The target was a putative nucleic acid-binding protein from Chitinophagaceae, or possibly one domain of it. Its site comprised several helical stretches and a loop, and the binder was a nanobody.

Target sequence: MKVFLDINIVLDFLLKRPSFDDEAMDIFKLLYKKEIDGYLSAVSYTQIGYYLQKYVGKPAAKEILRDLNKLFTTVTVDNRVLEEALDSAIKDFDDAVQYASALSVSNLYCIITRDKKDFKSSQIIIQSPKEFINAFNH

Starting nanobody: QVQLQESGGGLVQPGGSLRLSCAASGTIFSLITLGWYRQAPGKERELVASISPLGNTYYAESVEGRFTISRDNVKNTLYLQMNSLKPEDTAMYYCRDFISGSWGQGTQVTVSS

The two are predicted to dock like this:
């Protein structure tokens, strides 16, 4: 089962104070067990790296990015993906690039995001972390 | 397969300090959430402290201000610095990987005069 993760799900897992009600952690459990195949846009790595440097400095951020690259399949961003993102009705360009990247993944099951209205689309299923976990455990 | 090994337990007087270590292997250490649990005789295992991949922490009220959880992603090791130890801190201390659900075998901490 192929899933594309919004950057905010990765940041929630990495940054969020540990709690009992952590759907981002539950998604990462599935990734570690290889029960799902996780996808990230190549652009997401630059944004994640920017946030990580603030918390752990550049050397540690680089190692975490390396480890994320072992866990996820990275989607390339070429001229076609960028043109699709530029033509998109999605207002935030970073979100448009993520969506356009997800469209290039063959047989993608869904995009997982906390804010479904940012990804209004009829082409790909959009699920919250909670919706995905509930459906997966069914 | 994930393996966790605790060390650093022992006998200490009230007011003393100990540093527990948990060495981890078989996992992508930088991307796991880790914690310390303890179990006193006749009691259930309780969460003492936990730490996210980027170092956000949680502490039980009974240990806040006295215990410090930390991680070294180069050495793949989780730590618990325990200061101002009390007889009530006497327990078997366990390391846990929250992602795999794996436990270590534990290390005994005994606080007695």
């Amino acid at each position: 089962m192929k899933v594309f993760l919004d950057i905010n799900i990765v940041l929630d897992f990495l940054l969020k104070r540990p709690s009992f009600d952590d759907e981002a952690m539950d998604i990462f459990k599935l990734l570690y067990k290889k029960e799902i195949d996780g996808y990230l846009s190549a652009v997401s790595y630059t944004q994640i790296g920017y946030y990580l440097q603030k918390y752990v400095g550049k050397p540690a951020a680089k190692e975490i990015l390396r480890d994320l690259n072992k866990l996820f399949t990275t989607v390339t961003v070429d001229n076609r993906v960028l043109e699709e993102a530029l033509d998109s009705a999605i207002k935030d360009f970073d979100d448009a690039v993520q969506y356009a990247s997800a469209l290039s993944v063959s047989n993608l099951y869904c995009i997982i995001t906390r804010d479904k209205k940012d990804f209004k689309s009829s082409q790909i299923i959009i699920q919250s972390p909670k919706e995905f976990i509930n459906a997966f455990n069914h | 397969q994930v393996q966790l090994q605790e060390s650093g337990g022992g006998l200490v007087q009230p007011g003393g300090s100990l540093r527990l270590s948990c060495a981890a292997s078989g996992t992508i250490f930088s991307l796991i959430t880790l914690g310390w649990y303890r179990q006193a005789p006749g009691k259930e295992r309780e969460l003492v402290a936990s730490i996210s991949p980027l170092g956000n922490t949680y502490y039980a009220e009974s240990v806040e201000g006295r215990f410090t959880i930390s991680r070294d992603n180069v050495k793949n090791t989780l730590y618990l610095q325990m200061n101002s130890l009390k007889p009530e801190d006497t327990a078997m201390y366990y390391c846990r990987d929250f992602i795999s659900g794996s436990w270590g075998q534990g290390t005994q901490v005994t606080v007695s005069s």

All structures and binding effects here, however believable, were computed rather than measured. Numbering is sequential along each chain, not by an antibody scheme. Each mutant was compared with its parent, the best design up to that point.

The first mutant was L31→I + S52→R. In CDR1, L31 lay against target D67, L68 and L71, and in CDR2, S52 touched target P18. The prediction: probably a worse binder. I31 traded target L71 for I64, while R52 hydrogen-bonded to the target backbone at F13 and K16. Those bonds may not have repaid the cost of fitting in arginine, though either edit could have been responsible.

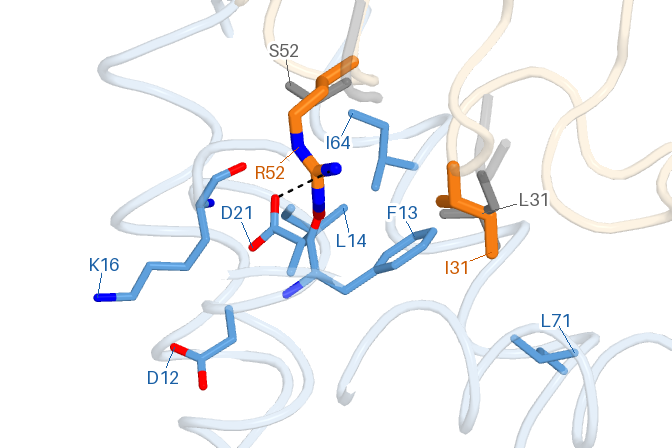
L31→I + S52→R near target F13, K16, I64 and L71, with old side chains gray, new ones orange and target residues blue. Only one of the repeated predictions is pictured each time, with dashes for its possible hydrogen bonds; the discussion ignores those that don't recur across predictions.

In I51→A + I99→T, CDR2's I51 had only grazed target P18, while CDR3's I99 had rested on target F13, M25, K29 and Y32. The pair seemed to leave predicted affinity far lower. No reliable binding pose emerged. Threonine was perhaps too small and polar for that largely hydrophobic patch, and alanine may have loosened the nanobody's own core.

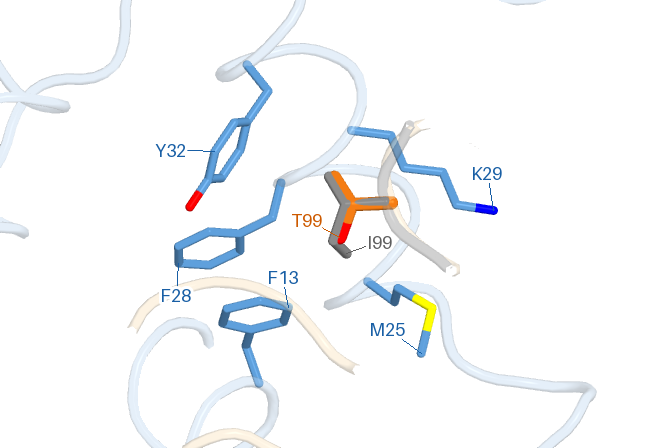
I99→T laid onto the parent's pose, among target F13, M25, K29 and Y32.

I32→V + N56→Y changed a CDR1 residue with no consistent contact and a CDR2 residue hydrogen-bonded to the backbone of target L15. For this mutant, modelled association was disfavored relative to the parent. V32 made no steady contact either. Y56 leaned on target R17 without the old bond, and binder L54 lost its backbone bond to target L14, suggesting a looser hold by CDR2.

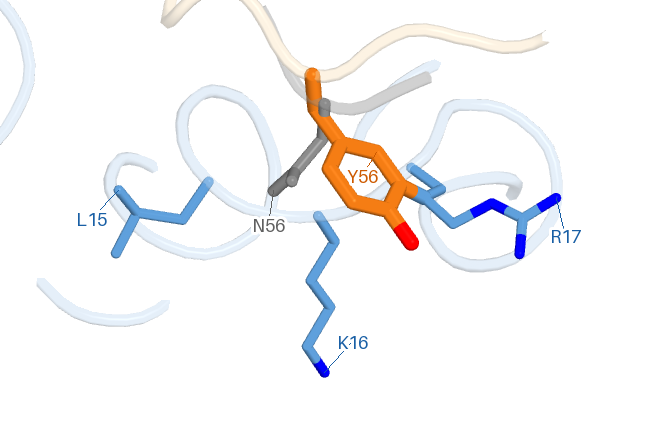
N56→Y beside target L15, K16 and R17.

I28→M + T33→P altered CDR1, where I28 touched target D67 and T33 touched target P18 and M25. The computed read was a probable gain in affinity, and this mutant became the parent. M28 reached target Y32, K70 and L71 as well as D67, and P33 added target F13. Flexible methionine plausibly covered more surface while proline stiffened the loop, but neither was tested alone.

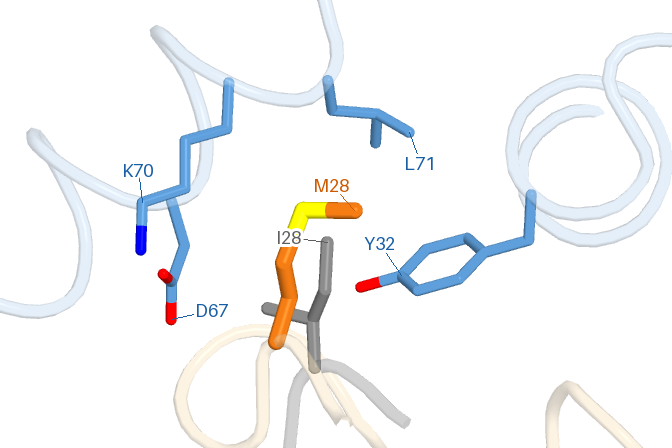
I28→M with target Y32, D67, K70 and L71.

Next came L31→K + I32→L. Binder L31 sat against target D67, L68 and L71, and binder I32 now touched target Y32. The mutant ended up with far worse predicted binding. It could not be placed with confidence. A likely cause was burying lysine's charge beside two leucines, despite the nearby aspartate.

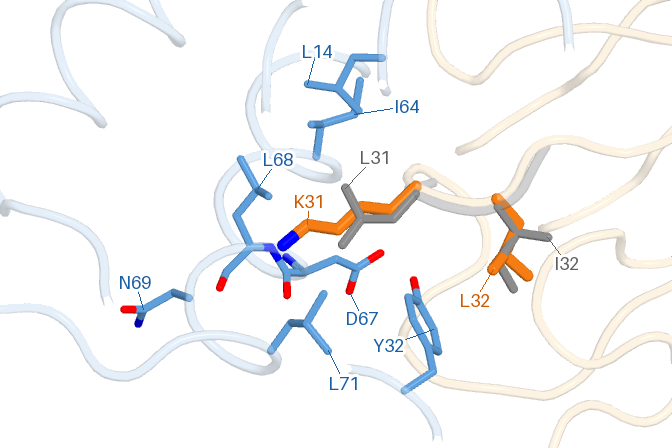
L31→K + I32→L laid onto the parent's pose, near target Y32, D67, L68 and L71.

S30→N + N56→F replaced two polar residues. CDR1's S30 hydrogen-bonded to target D67 and the E63 backbone and touched I64; N56 bonded to the target's L15 backbone and touched R17. The modelled verdict: probably a weaker binder. N30 kept only a bond to D67, and F56 lay against target L15 and Y55. The new packing apparently did not make up for the lost hydrogen bonds.

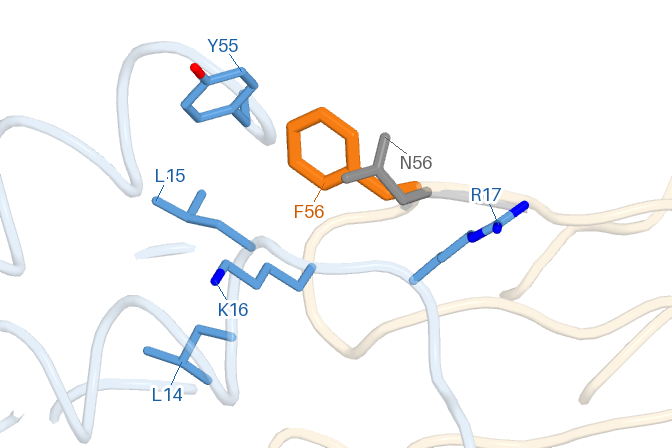
N56→F near target L15, R17 and Y55.

P53→E + N56→L fell within CDR2, where P53 touched target L14 and N56 engaged target L15 and R17. Together they appeared to leave computed affinity much lower. E53 contacted target F13 and L14, while L56 hardly reached L15. A carboxylate among hydrophobic groups and a missing hydrogen bond could each have been costly.

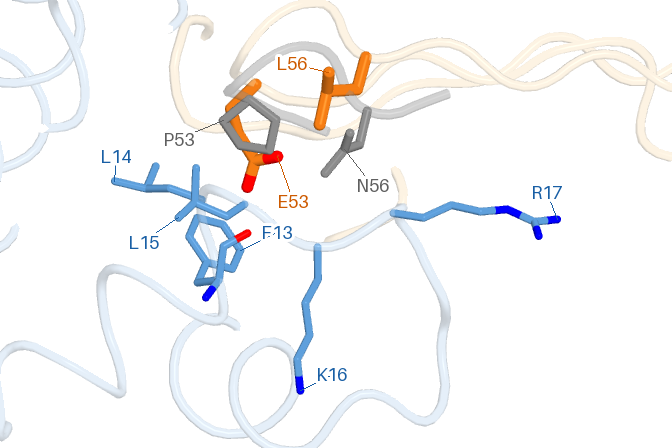
P53→E + N56→L along target F13 through R17.

S30→R + R96→K removed the serine bonded to target E63 and D67, along with a CDR3 arginine that brushed target F20. Predicted association was on par with the parent, which was retained. R30 lay along target E63 and I64 and formed a salt bridge with D67, possibly offsetting the loss of serine's bonds. K96 had no lasting contact.

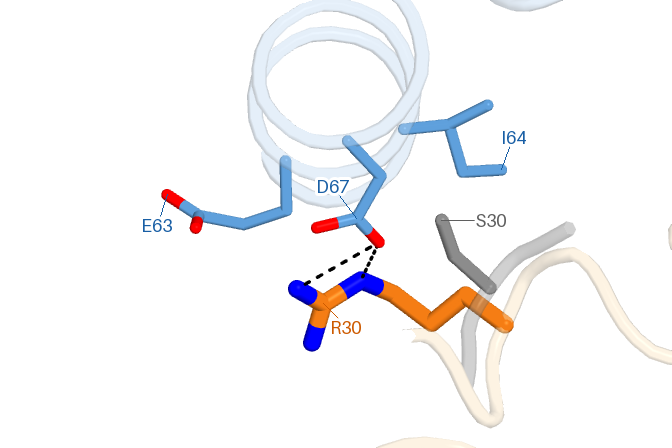
S30→R with target E63, I64 and D67.

In F29→R + F98→Y, CDR1's F29 had skimmed target D67, and CDR3's F98 had covered target P18 and M25. The prediction read as a likely gain in affinity, and both edits were carried forward. R29 made a backbone hydrogen bond to D67, and Y98 added target F20. Binder R96 also settled on F20, and framework N73 on target A60. The broader interface may explain the gain, which could not be assigned to either edit.

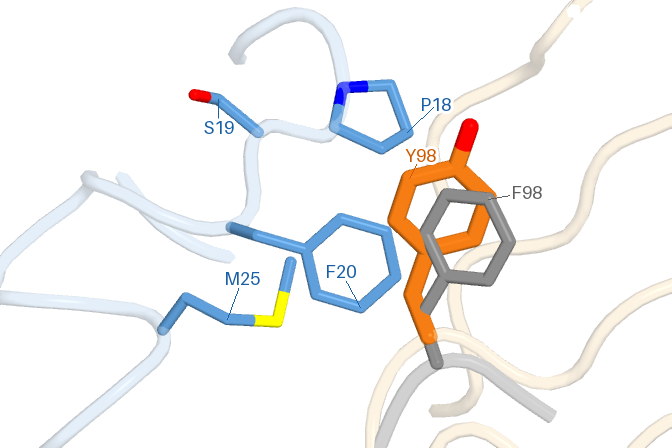
F98→Y beside target P18, F20 and M25.

S52→Y + Y58→D changed CDR2, where S52 now hydrogen-bonded to the backbone of target L14 and L15, and Y58 rested on target R17. The nanobody ended up binding worse in the model. Y52 contacted target K16, F20 and M25 instead, D58 formed a salt bridge with K16, and binder P33 and S50 lost target P18. The bulky ring may have displaced its neighbors.

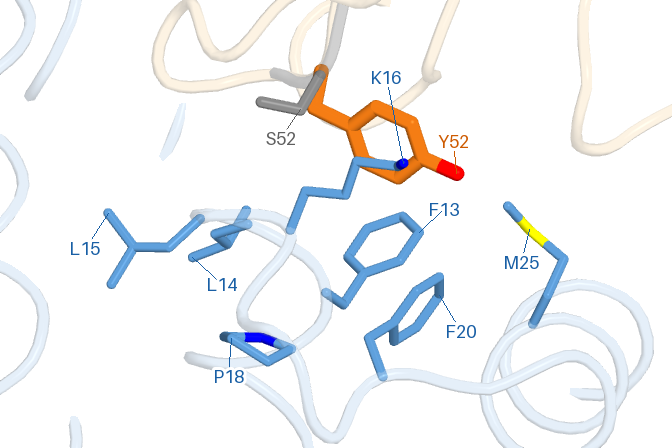
S52→Y among target L14, L15, K16, F20 and M25.

S52→L + L54→Y replaced the same serine and a CDR2 leucine that shared a backbone bond with target L14 and nestled among target L14, L15, L52, Y55 and V56. The prediction: probably a far worse binder. With no dependable pose, the cause was uncertain, but leucine could not supply serine's hydroxyl, and tyrosine may have overfilled the pocket.

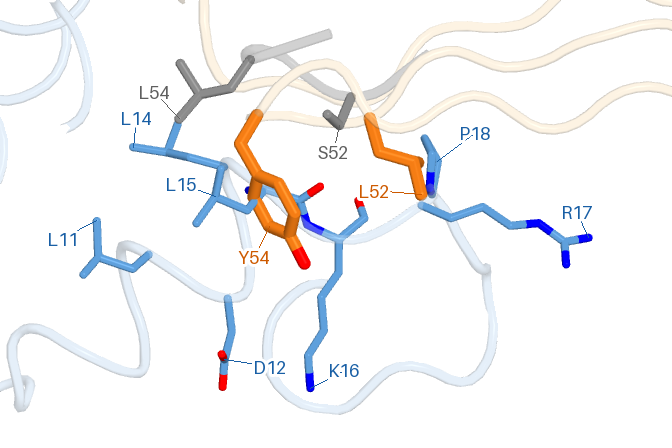
S52→L + L54→Y laid onto the parent's pose, near target L14, L15 and K16.

Y98→F + I99→F edited CDR3, where Y98 touched target P18, F20 and M25, and I99 touched target F13, F28, K29 and Y32. This seemed to leave expected affinity far lower. F98 lost M25 and binder R96 lost F20, yet F99 kept all of isoleucine's partners and added M25. The contacts did not readily explain so large a drop.

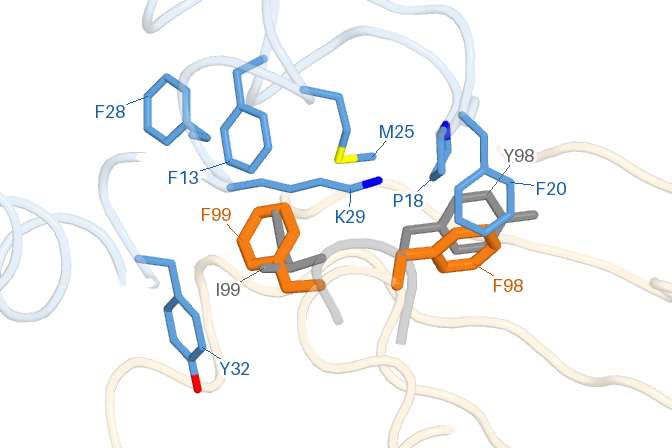
Y98→F + I99→F with target F13, P18, F20, M25 and Y32.

S30→I changed only the serine hydrogen-bonded to target E63 and D67. For this binder, computed association was strongly disfavored against the parent. I30 touched target E63, I64 and D67 but bonded to none. Binder R29 also lost its bond, and M28 slipped from target K70 and L71. Since arginine had been tolerated, this acidic spot probably needed a hydrogen-bond donor or positive charge.

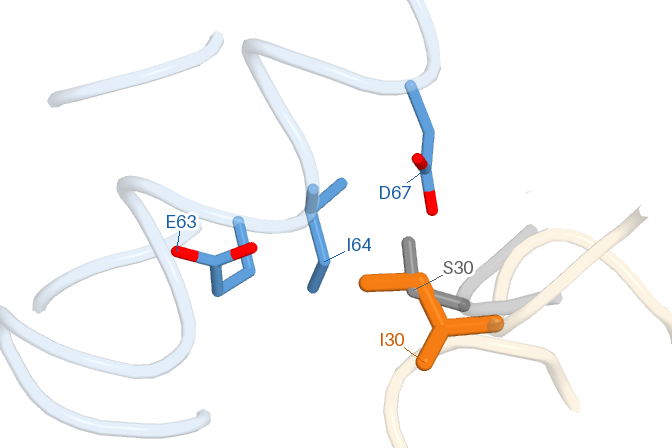
S30→I against target E63, I64 and D67.

Y98→L removed the ring spanning target P18, F20 and M25. The modelled read was a probable loss in affinity. L98 held only P18, and binder R96 let go of F20. Leucine likely lacked the reach and flat face to cover this patch.

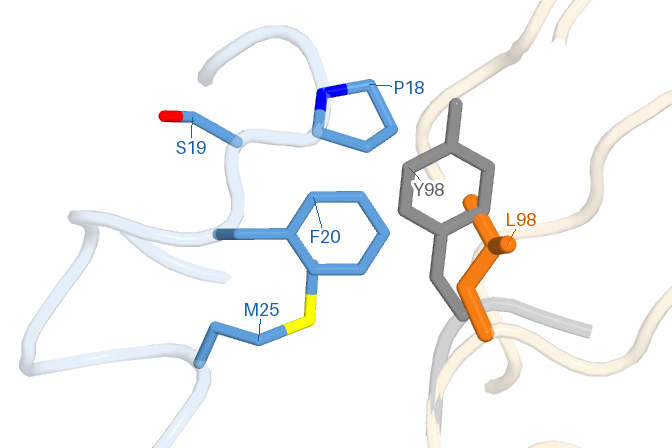
Y98→L near target P18, F20 and M25.

S52→D + Y98→F replaced the serine bonded to target L14 and L15 and the tyrosine over target P18, F20 and M25. Predicted binding ended up much worse. D52 only skimmed the target from L14 to R17, binder L54 lost its backbone bond, and F98 kept just F20. Aspartate's side chain cannot ordinarily donate hydrogen bonds, which may have unseated CDR2, though losing tyrosine's hydroxyl could also have mattered.

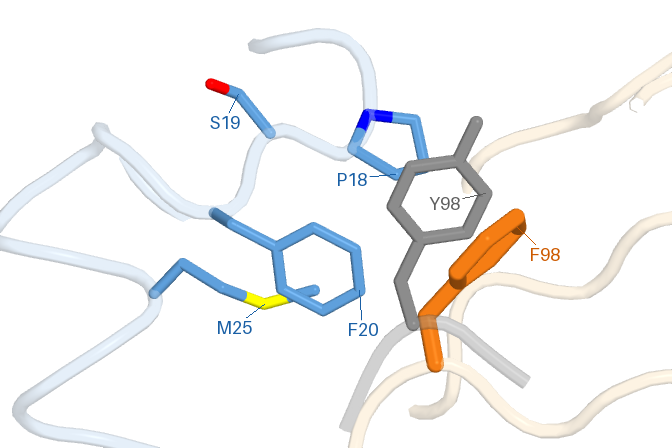
Y98→F beside target P18, F20 and M25.

P53→V exchanged the CDR2 proline resting on target L14. The prediction: probably a better binder, and the edit was kept. V53 formed a backbone-to-backbone hydrogen bond with L14 and reached target I64. Binder L31 gained a backbone bond to target Y32, while R29 lost its bond to D67. Unlike proline, valine has a backbone NH to donate, which plausibly helped while keeping the position hydrophobic.

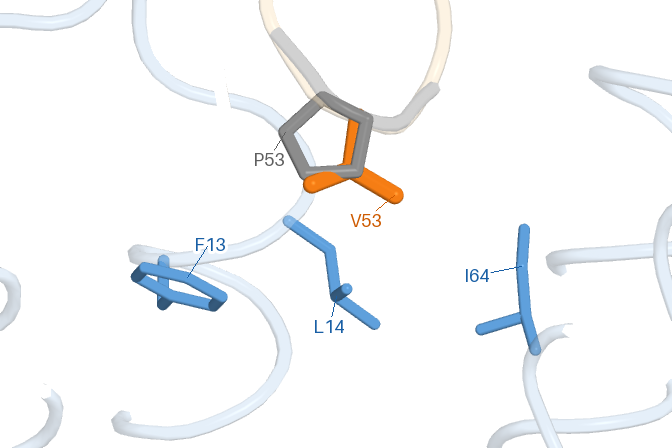
P53→V with target F13, L14 and I64.

The best design carried I28→M + F29→R + T33→P + P53→V + F98→Y. It was predicted to bind far better than the starting nanobody, with a confidently modelled interface.

Final nanobody: QVQLQESGGGLVQPGGSLRLSCAASGTMRSLIPLGWYRQAPGKERELVASISVLGNTYYAESVEGRFTISRDNVKNTLYLQMNSLKPEDTAMYYCRDYISGSWGQGTQVTVSS

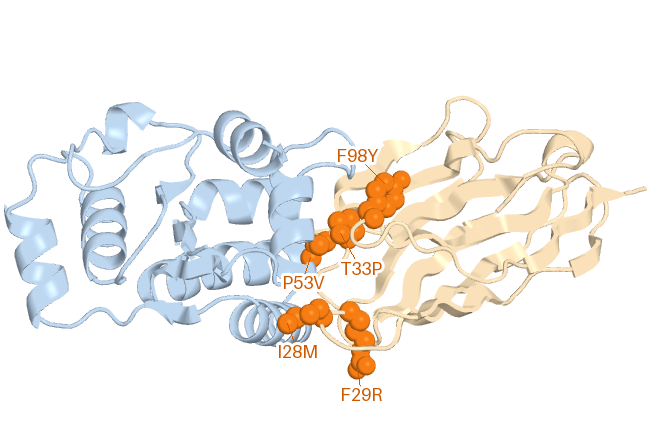
The final complex, with the target pale blue, the binder pale orange and side chains that differ from the start as orange spheres.

Overall, the predictions favored hydrophobic packing secured by hydrogen bonds, many to the target's backbone. In CDR1, that meant a donor such as S30 facing target E63 and D67, with nonpolar M28, L31 and P33 around it. In CDR2, it meant small, polar S52 and N56 bonding along target L14 and L15, with aliphatic V53 and L54 supplying both packing and backbone bonds. In CDR3, it meant aromatic Y98 over target P18, F20 and M25, and hydrophobic I99 against target F13, K29 and Y32.

Single edits argued against isoleucine at binder position 30, proline at 53 and leucine at 98. Paired edits argued, less directly, against charge at 31 or 53, bulk or charge at 52, tyrosine at 54, hydrophobic or aromatic residues at 56, and threonine or phenylalanine at 99. Packing gained at the expense of hydrogen bonds to the target's backbone generally came with weaker predicted binding.